# Side-chain replacements in a minibinder against an IDEAL domain protein

The target is an IDEAL domain-containing protein from Sulfoacidibacillus.

Target sequence: MITQTELDELRIKLLPPGAERVLELLAAHRERVEAITVVMDKVPLLIIGRHGMIARLPMDGVLQKVSQTKDVVTMLERFFEGENVLYLFVNLPALQIPLFISQMLQETAQKYQHMLTLRTCIDEALDRGDRNAFLHYTAELRDLEKEDFNHMS

Starting binder sequence: NSLMEILEELAFLIMNAESEEDAEEVSSAFIDGVIGELSEDDREILRASRRRLLSVVFGRRRQ

Computed backbone of the complex, before any changes:
């Protein structure tokens, strides 16, 4: 059971638009809401983050995923007419990303920005008929794409 | 940088999923929820970051 203190702490955080109605629903039914620290498989689930919400809730006997705020509210209202437990994951990571993950994300973004720049250079080389530049940039892009393959295992 | 904030939220979601299958499911739903706000260039970065995060988080667990 989620506590009122936990709900009050969520209310003061930066949340996506429409989260206020969701928090009202959670507070009204808090005896059937369990806060979790791991996203669990195959259970009724609500994920609340800064950039949106994801709900996995039963509809016609099947767990359905929705991420539009209006749909999340509608499905939660129907869910709480029943007796099942809702599991709540708060996806607000500001202080919990390991440095090596943050560095990897920065490296990945930088590599893909470079690949996008190369694609622009290729298009410009084609437009001006510069065969040597075209061959140079396409070879460089291919080498960067090979680097992505090395991380698939 | 709003892209980096989105990437960090994606990473947190994947890192805290019970299984690789669940991480794939919820990270796909996360991307579908944010993709409309992003340029095509940023969408490509987001998809690439998802692939790499899944590999790093669950490849390390298997080893």
């Amino acid at each position: 059971m989620i506590t009122q203190t936990e709900l009050d702490e969520l209310r003061i955080k930066l949340l996506p638009p429409g989260a206020e109605r969701v928090l009202e629903l959670l507070a009204a039914h808090r005896e059937r809401v369990e806060a979790i620290t791991v996203v669990m498989d195959k259970v009724p689930l609500l994920i609340i983050g800064r950039h949106g919400m994801i709900a996995r809730l039963p509809m016609d006997g099947v767990l359905q995923k929705v991420s539009q705020t209006k749909d999340v509210v509608t499905m939660l209202e129907r869910f709480f007419e029943g007796e099942n437990v809702l599991y709540l994951f708060v996806n607000l990571p500001a202080l919990q990303i390991p440095l090596f993950i943050s560095q990897m994300l920065q490296e990945t973004a930088q590599k893909y920005q470079h690949m996008l720049t190369l694609r622009t250079c290729i298009d410009e080389a084609l437009d001006r008929g510069d065969r040597n530049a075209f061959l140079h940039y396409t070879a460089e892009l291919r080498d960067l794409e090979k680097e992505d393959f090395n991380h698939m295992s | 940088n709003s892209l980096m904030e989105i990437l960090e939220e994606l990473a947190f979601l994947i890192m805290n999923a019970e299984s690789e299958e669940d991480a794939e499911e919820v990270s796909s739903a996360f991307i579908d929820g944010v993709i409309g706000e992003l340029s095509e260039d940023d969408r490509e970065i987001l998809r690439a970051s998802r692939r790499r995060l899944l590999s790093v988080v669950f490849g390390r667990r298997r080893q």

The binder has three helices. Helices 1 and 2 lie against the target's strands and loops, around Val39, Ile47, His51, Arg56 and Asn91. Helix 3 and part of helix 1 meet a helical surface running from target Ile101 to Arg119. All structures and binding outcomes here are computed, not measured.

Each candidate is compared with the reference, the best design so far, which is initially the starting binder. Replacements are always in the binder, and the partners they touch belong to the target.

## Glu5Lys + Phe30Asn

Glu5 in helix 1 forms a salt bridge with target Arg50, and Phe30 in helix 2 rests on Ile54. The candidate is computed to be unfavorable and is dropped. Asn30 still meets Ile54, but Lys5 only grazes His51. Swapping a salt bridge for a positive charge near arginine is a likely cost.

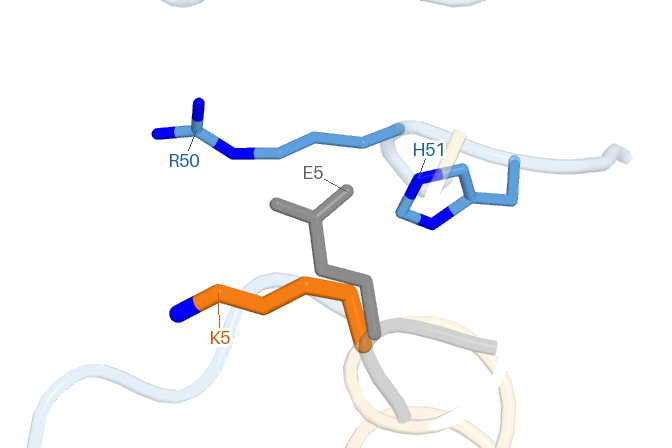
Glu5Lys beside target Arg50 and His51, with old side chains gray, new ones orange and target residues blue. These views use one predicted model apiece and draw its polar contacts as dashes; the text counts only contacts that most of the models share.

## Gly33Arg + Val56Ile

Gly33 in helix 2 brushes target Ser67, while Val56 in helix 3 lies against Met104. The modelled interaction gets weaker, so the reference stands. Arg33 reaches Gly52, Ile54 and Ser67, Ile56 retains Met104, and binder Met15 loses Ile101. Arginine may be too bulky here, though the two effects cannot be separated.

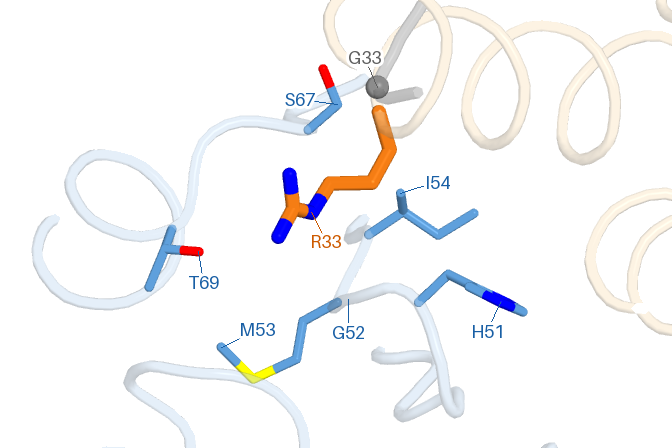
Gly33Arg with target Gly52, Ile54 and Ser67.

## Met15Gln + Asp22Glu

Met15 in helix 1 covers target Pro98 and Ile101. Asp22 in helix 2 pairs with Arg56, close to the like-charged target Asp41. The calculation disfavors this candidate, and it is set aside. Glu22 preserves the salt bridge, but Gln15 makes only glancing contacts, perhaps because an amide suits this nonpolar patch poorly.

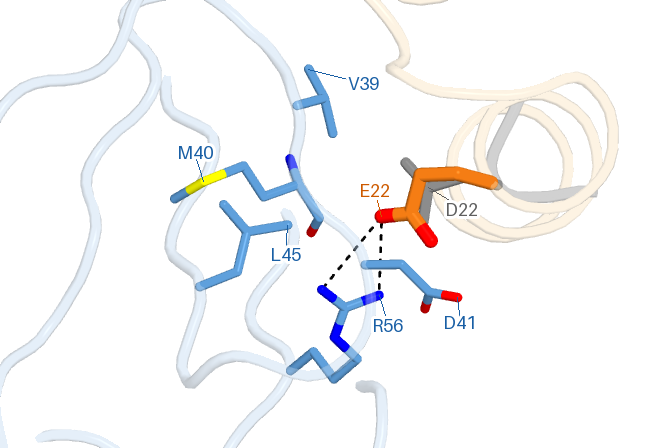
Asp22Glu near target Val39, Met40, Asp41 and Arg56.

## Arg51Gly + Leu53Glu

In helix 3, Arg51 hydrogen-bonds to target Tyr112, and Leu53 sits against Ile101, Met104 and Leu105. The pair is computed to be unfavorable and is not kept. Gly51 has no lasting partner, and Glu53 retains only Leu105. Plausible costs include the lost hydrogen bond, glycine's low helix propensity and a charge on a hydrophobic surface.

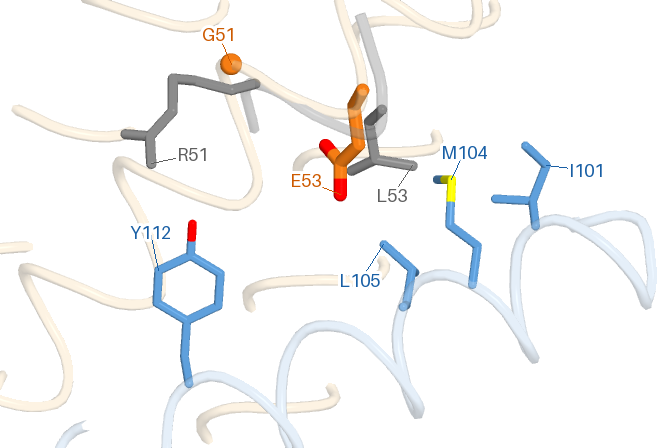
Arg51Gly and Leu53Glu with target Ile101, Met104, Leu105 and Tyr112.

## Phe12Met + Ser49Glu

Phe12 in helix 1 contacts target Phe89, Asn91, Pro93 and Ile97, while Ser49 in helix 3 skims Leu105 and Thr108. The modelled interaction is about unchanged, and the reference stays. Met12 meets Leu95 and Ile97, and Glu49 hydrogen-bonds to Thr108, but binder Glu44 loses its salt bridge to Arg119. Gains and losses may cancel.

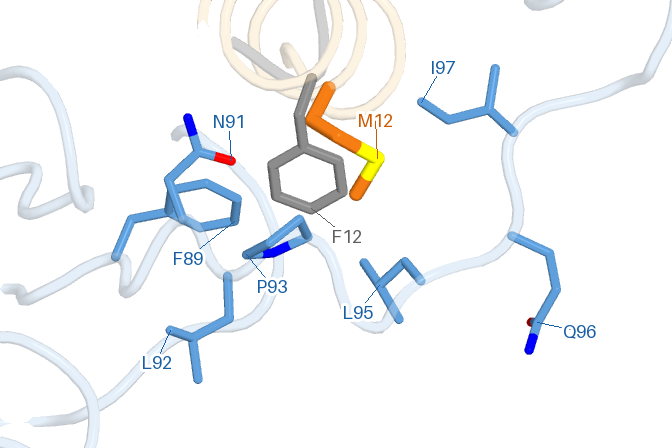
Phe12Met among target Phe89, Asn91, Pro93, Leu95 and Ile97.

## Ala17Arg + Glu21Pro

Ala17, in the loop after helix 1, lightly touches target Val38 and Val39. Glu21 in helix 2 has no steady partner. This candidate is disfavored by the calculation and discarded. Arg17 makes only faint contacts and Pro21 none that last, while binder Asn16 loses its backbone hydrogen bond to Val39. Either replacement could disturb the loop's shape.

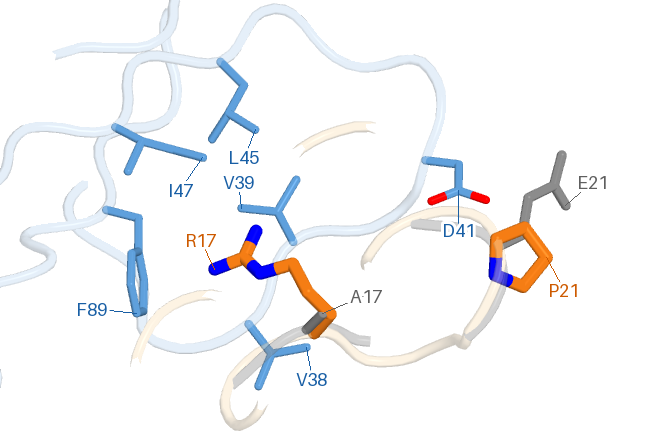
Ala17Arg and Glu21Pro, shown with target Val38, Val39, Ile47 and Phe89.

## Phe12Ser + Glu37Gln

Phe12 lies against target Phe89, Asn91, Pro93 and Ile97, whereas Glu37 in helix 2 makes no lasting contact. The modelled interaction gets stronger, and this candidate becomes the reference. Ser12 hydrogen-bonds to Asn91, Gln37 brushes His51, and helix 2 gains contacts with Lys65 and Gln68. A small polar side chain may let the binder settle better, although removing the charge at 37 could also contribute.

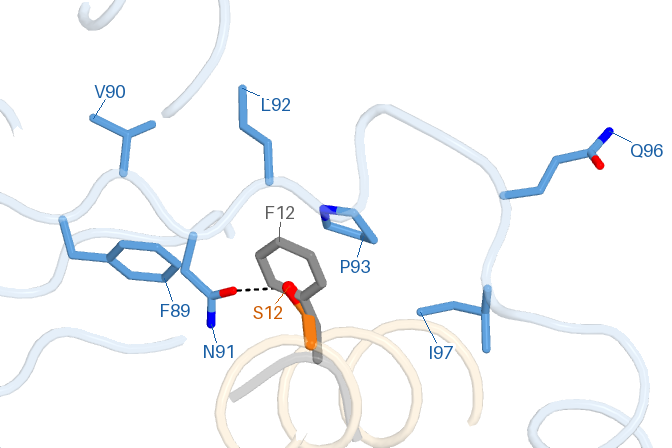
Phe12Ser with target Phe89, Asn91, Pro93 and Ile97.

## Ser2Leu + Gly33Ser

Ser2 in helix 1 has no steady partner, and Gly33 now makes a backbone hydrogen bond to target Ser67. The combination is computed to be favorable and is carried forward as the reference. Leu2 rests on His51, Ser33 lies against Ser67, and binder Gln37 hydrogen-bonds to the His51 backbone. Fuller coverage of His51 may help, as may a modest side chain at 33, where arginine is perhaps too large.

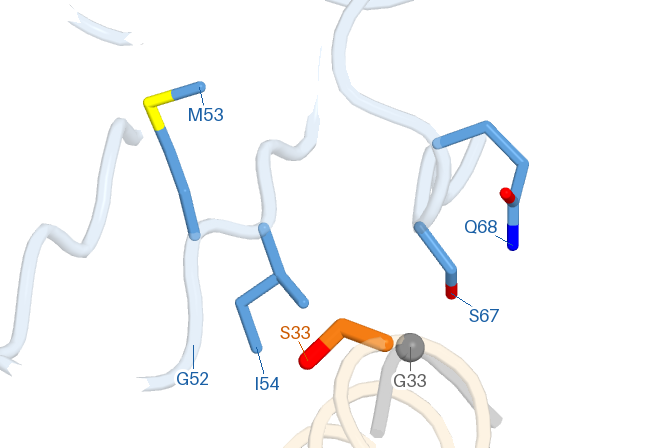
Gly33Ser near target Gly52, Ile54, Ser67 and Gln68.

## Leu7Met + Ala11Asn

In helix 1, Leu7 contacts target Leu105, and Ala11 grazes Ile97, Ile101 and Leu105. The calculation disfavors the pair, leaving the reference in place. Met7 retains Leu105, but Asn11 adds little, and the binder's links from Glu5 to Arg50 and Met15 to Pro98 disappear. Asparagine may be ill suited to these nonpolar surroundings.

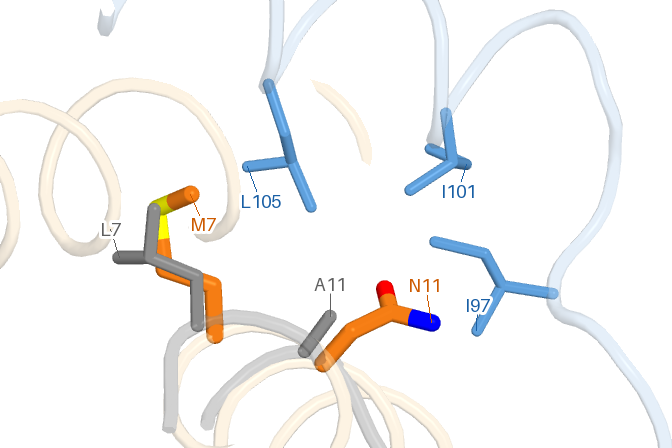
Leu7Met and Ala11Asn facing target Ile97, Ile101 and Leu105.

## Glu44Gln + Leu53Gly

Glu44 in helix 3 forms a salt bridge with target Arg119, and Leu53 covers Ile101, Met104 and Leu105. With both replaced, the modelled interaction weakens, and neither is kept. The new residues make only slight contact. The lost charge pair and a more flexible helix are both reasonable explanations.

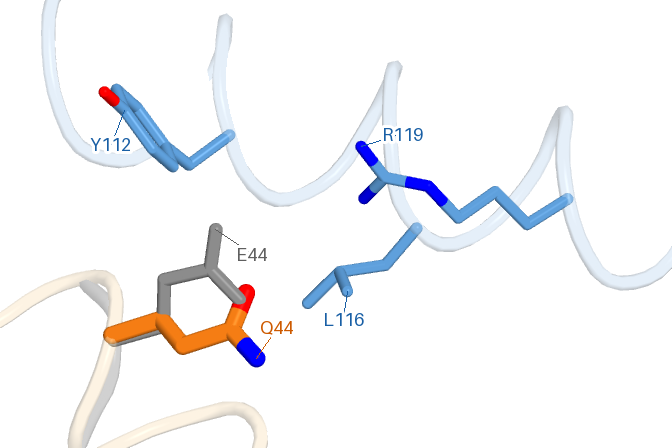
Glu44Gln with target Tyr112, Leu116 and Arg119.

## Glu9His + Asn16Gln

In helix 1, Glu9 hydrogen-bonds to the backbone of target Arg50, His51 and Gly52. Asn16 bonds backbone to backbone with Val39 and touches Phe89. This candidate is computed to be strongly unfavorable and is dropped. The binder shifts position, His9 ends up against target Leu14, and Gln16 has no steady partner. Histidine cannot reproduce a carboxylate's grip on backbone NH groups, which probably contributes.

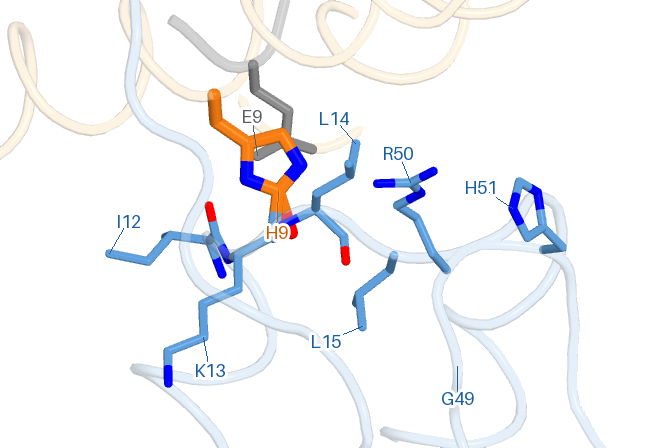
Glu9His, shown with target Leu14, Gly49, Arg50 and His51.

## Phe30Trp + Leu53Gln

Phe30 now rests on target Gly52, and Leu53 on Ile101, Met104 and Leu105. The calculation finds little difference, so the reference remains. Trp30 spreads over Ile47, Gly49, Gly52, Met53 and Ile54, while Gln53 gives up Ile101 and binder Glu9 loses its bond to Gly52. The broader aromatic contact may be offset by these losses.

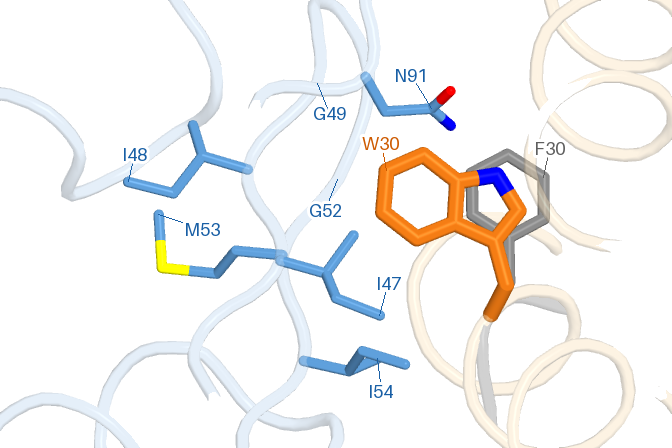
Phe30Trp against target Ile47, Gly49, Gly52, Met53 and Ile54.

## Met15Leu + Leu53Ala

Met15 touches target Pro98, and Leu53 contacts Ile101, Met104 and Leu105. The modelled interaction holds roughly level, and the reference is retained. Leu15 preserves the Pro98 contact, whereas Ala53 scarcely reaches Met104. Leucine's bulk at 53 therefore seems dispensable in this pairing, perhaps because alanine still supports the helix.

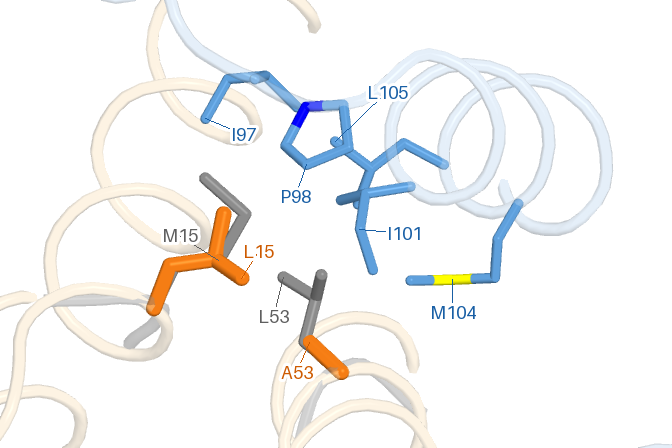
Met15Leu and Leu53Ala with target Pro98, Ile101, Met104 and Leu105.

## Glu9Met + Ala17Ile

Glu9 hydrogen-bonds to the target backbone from Arg50 to Gly52, and Ala17 just reaches Val39. The pair is disfavored by the calculation and left behind. Ile17 sits against Val39, and Met9 still lies along the loop but loses those hydrogen bonds. Together with the histidine candidate, this suggests that filling the space cannot substitute for the carboxylate.

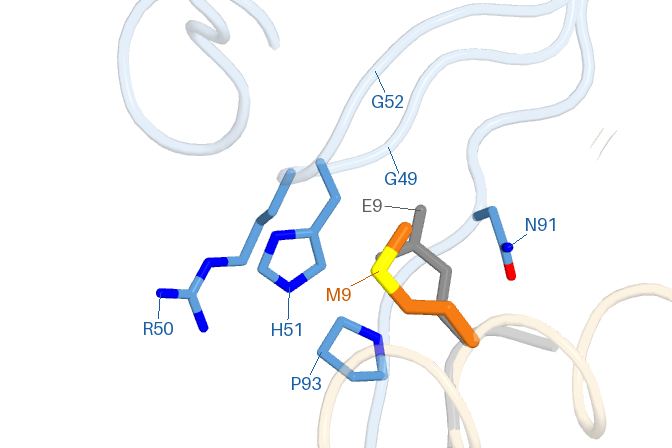
Glu9Met beside target Gly49, Arg50, His51 and Gly52.

## Glu25Leu + Val34Trp

In helix 2, Glu25 forms a salt bridge with target Arg56 and touches Lys65, while Val34 contacts His51. The modelled interaction becomes much weaker, so the reference stands. Leu25 only skims Lys65, Trp34 stays on His51, and binder Ala29 loses its backbone bond to Ser67. Removing an acid from this basic patch is probably costly, and tryptophan may crowd the His51 loop.

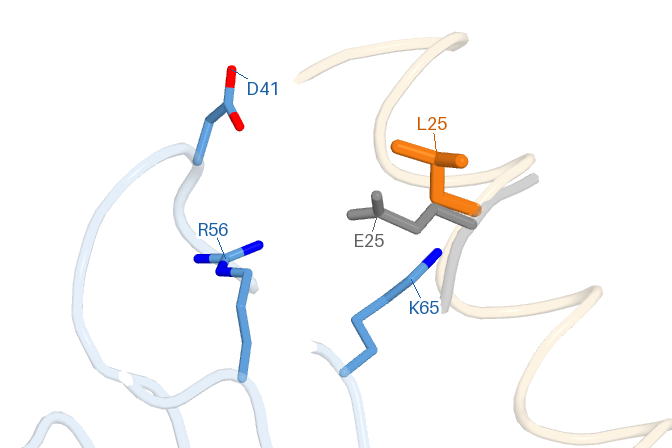
Glu25Leu near target Asp41, Arg56 and Lys65.

## Asp22Phe + Leu53Met

Asp22 pairs with target Arg56, and Leu53 lies on Ile101, Met104 and Leu105. The candidate is computed to be unfavorable and is not adopted. Phe22 touches Val39, Met40, Asp41, Leu45 and Arg56 but cannot form the salt bridge. Met53 of the binder loses Ile101, and Glu44 loses Arg119. The added packing apparently fails to repay the lost charge pairs.

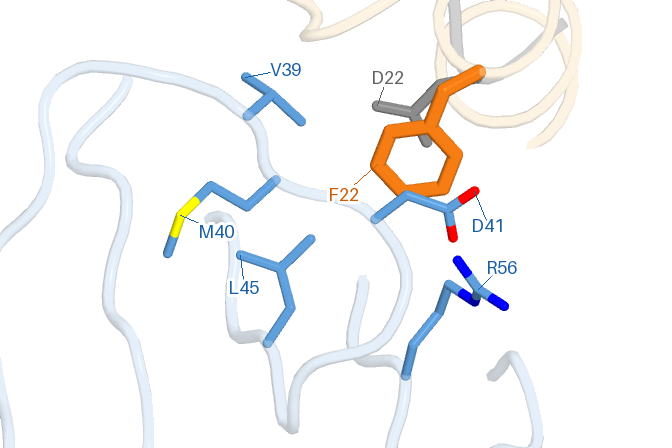
Asp22Phe among target Val39, Met40, Asp41, Leu45 and Arg56.

## The final design and what this target wants

The best design carries Ser2Leu + Phe12Ser + Gly33Ser + Glu37Gln. The calculation favors it by a large margin over the start and models its interface with confidence.

Final binder sequence: NLLMEILEELASLIMNAESEEDAEEVSSAFIDSVIGQLSEDDREILRASRRRLLSVVFGRRRQ

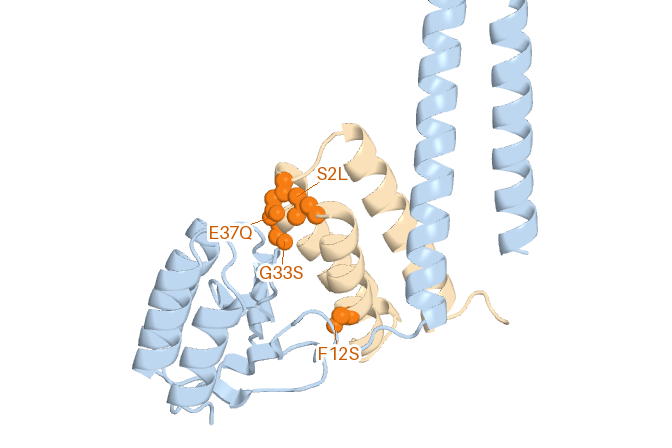
The final complex, with the target pale blue, the binder pale orange and side chains that differ from the start as orange spheres.

Because replacements come in pairs, lessons about single positions are inferences. The predictions favor a polar core of contacts, with binder Glu9 bonded to the target's Arg50 to Gly52 backbone and Asn16 paired with Val39. They also favor acids facing target arginines: Glu5 at Arg50, Asp22 and Glu25 at Arg56, and Glu44 at Arg119.

Around these, the favored design has serine at binder positions 12 and 33, next to target Asn91 and Ser67, with Leu2 and Gln37 meeting His51. Nonpolar side chains appear to suit binder positions 7, 11 and 15, which face the target's Ile97 to Leu105 surface. Position 30 accommodates either phenylalanine or tryptophan. Position 53 tolerates alanine or glutamine in the pairings tried, although candidates with glutamate, glycine or methionine there are disfavored.

The predictions argue against removing the interface acids, introducing glycine into helix 3, or putting bulky side chains at binder positions 17, 33 and 34. On this target, extra contact alone does not ensure stronger predicted binding, especially when a hydrogen bond or salt bridge is given up for it.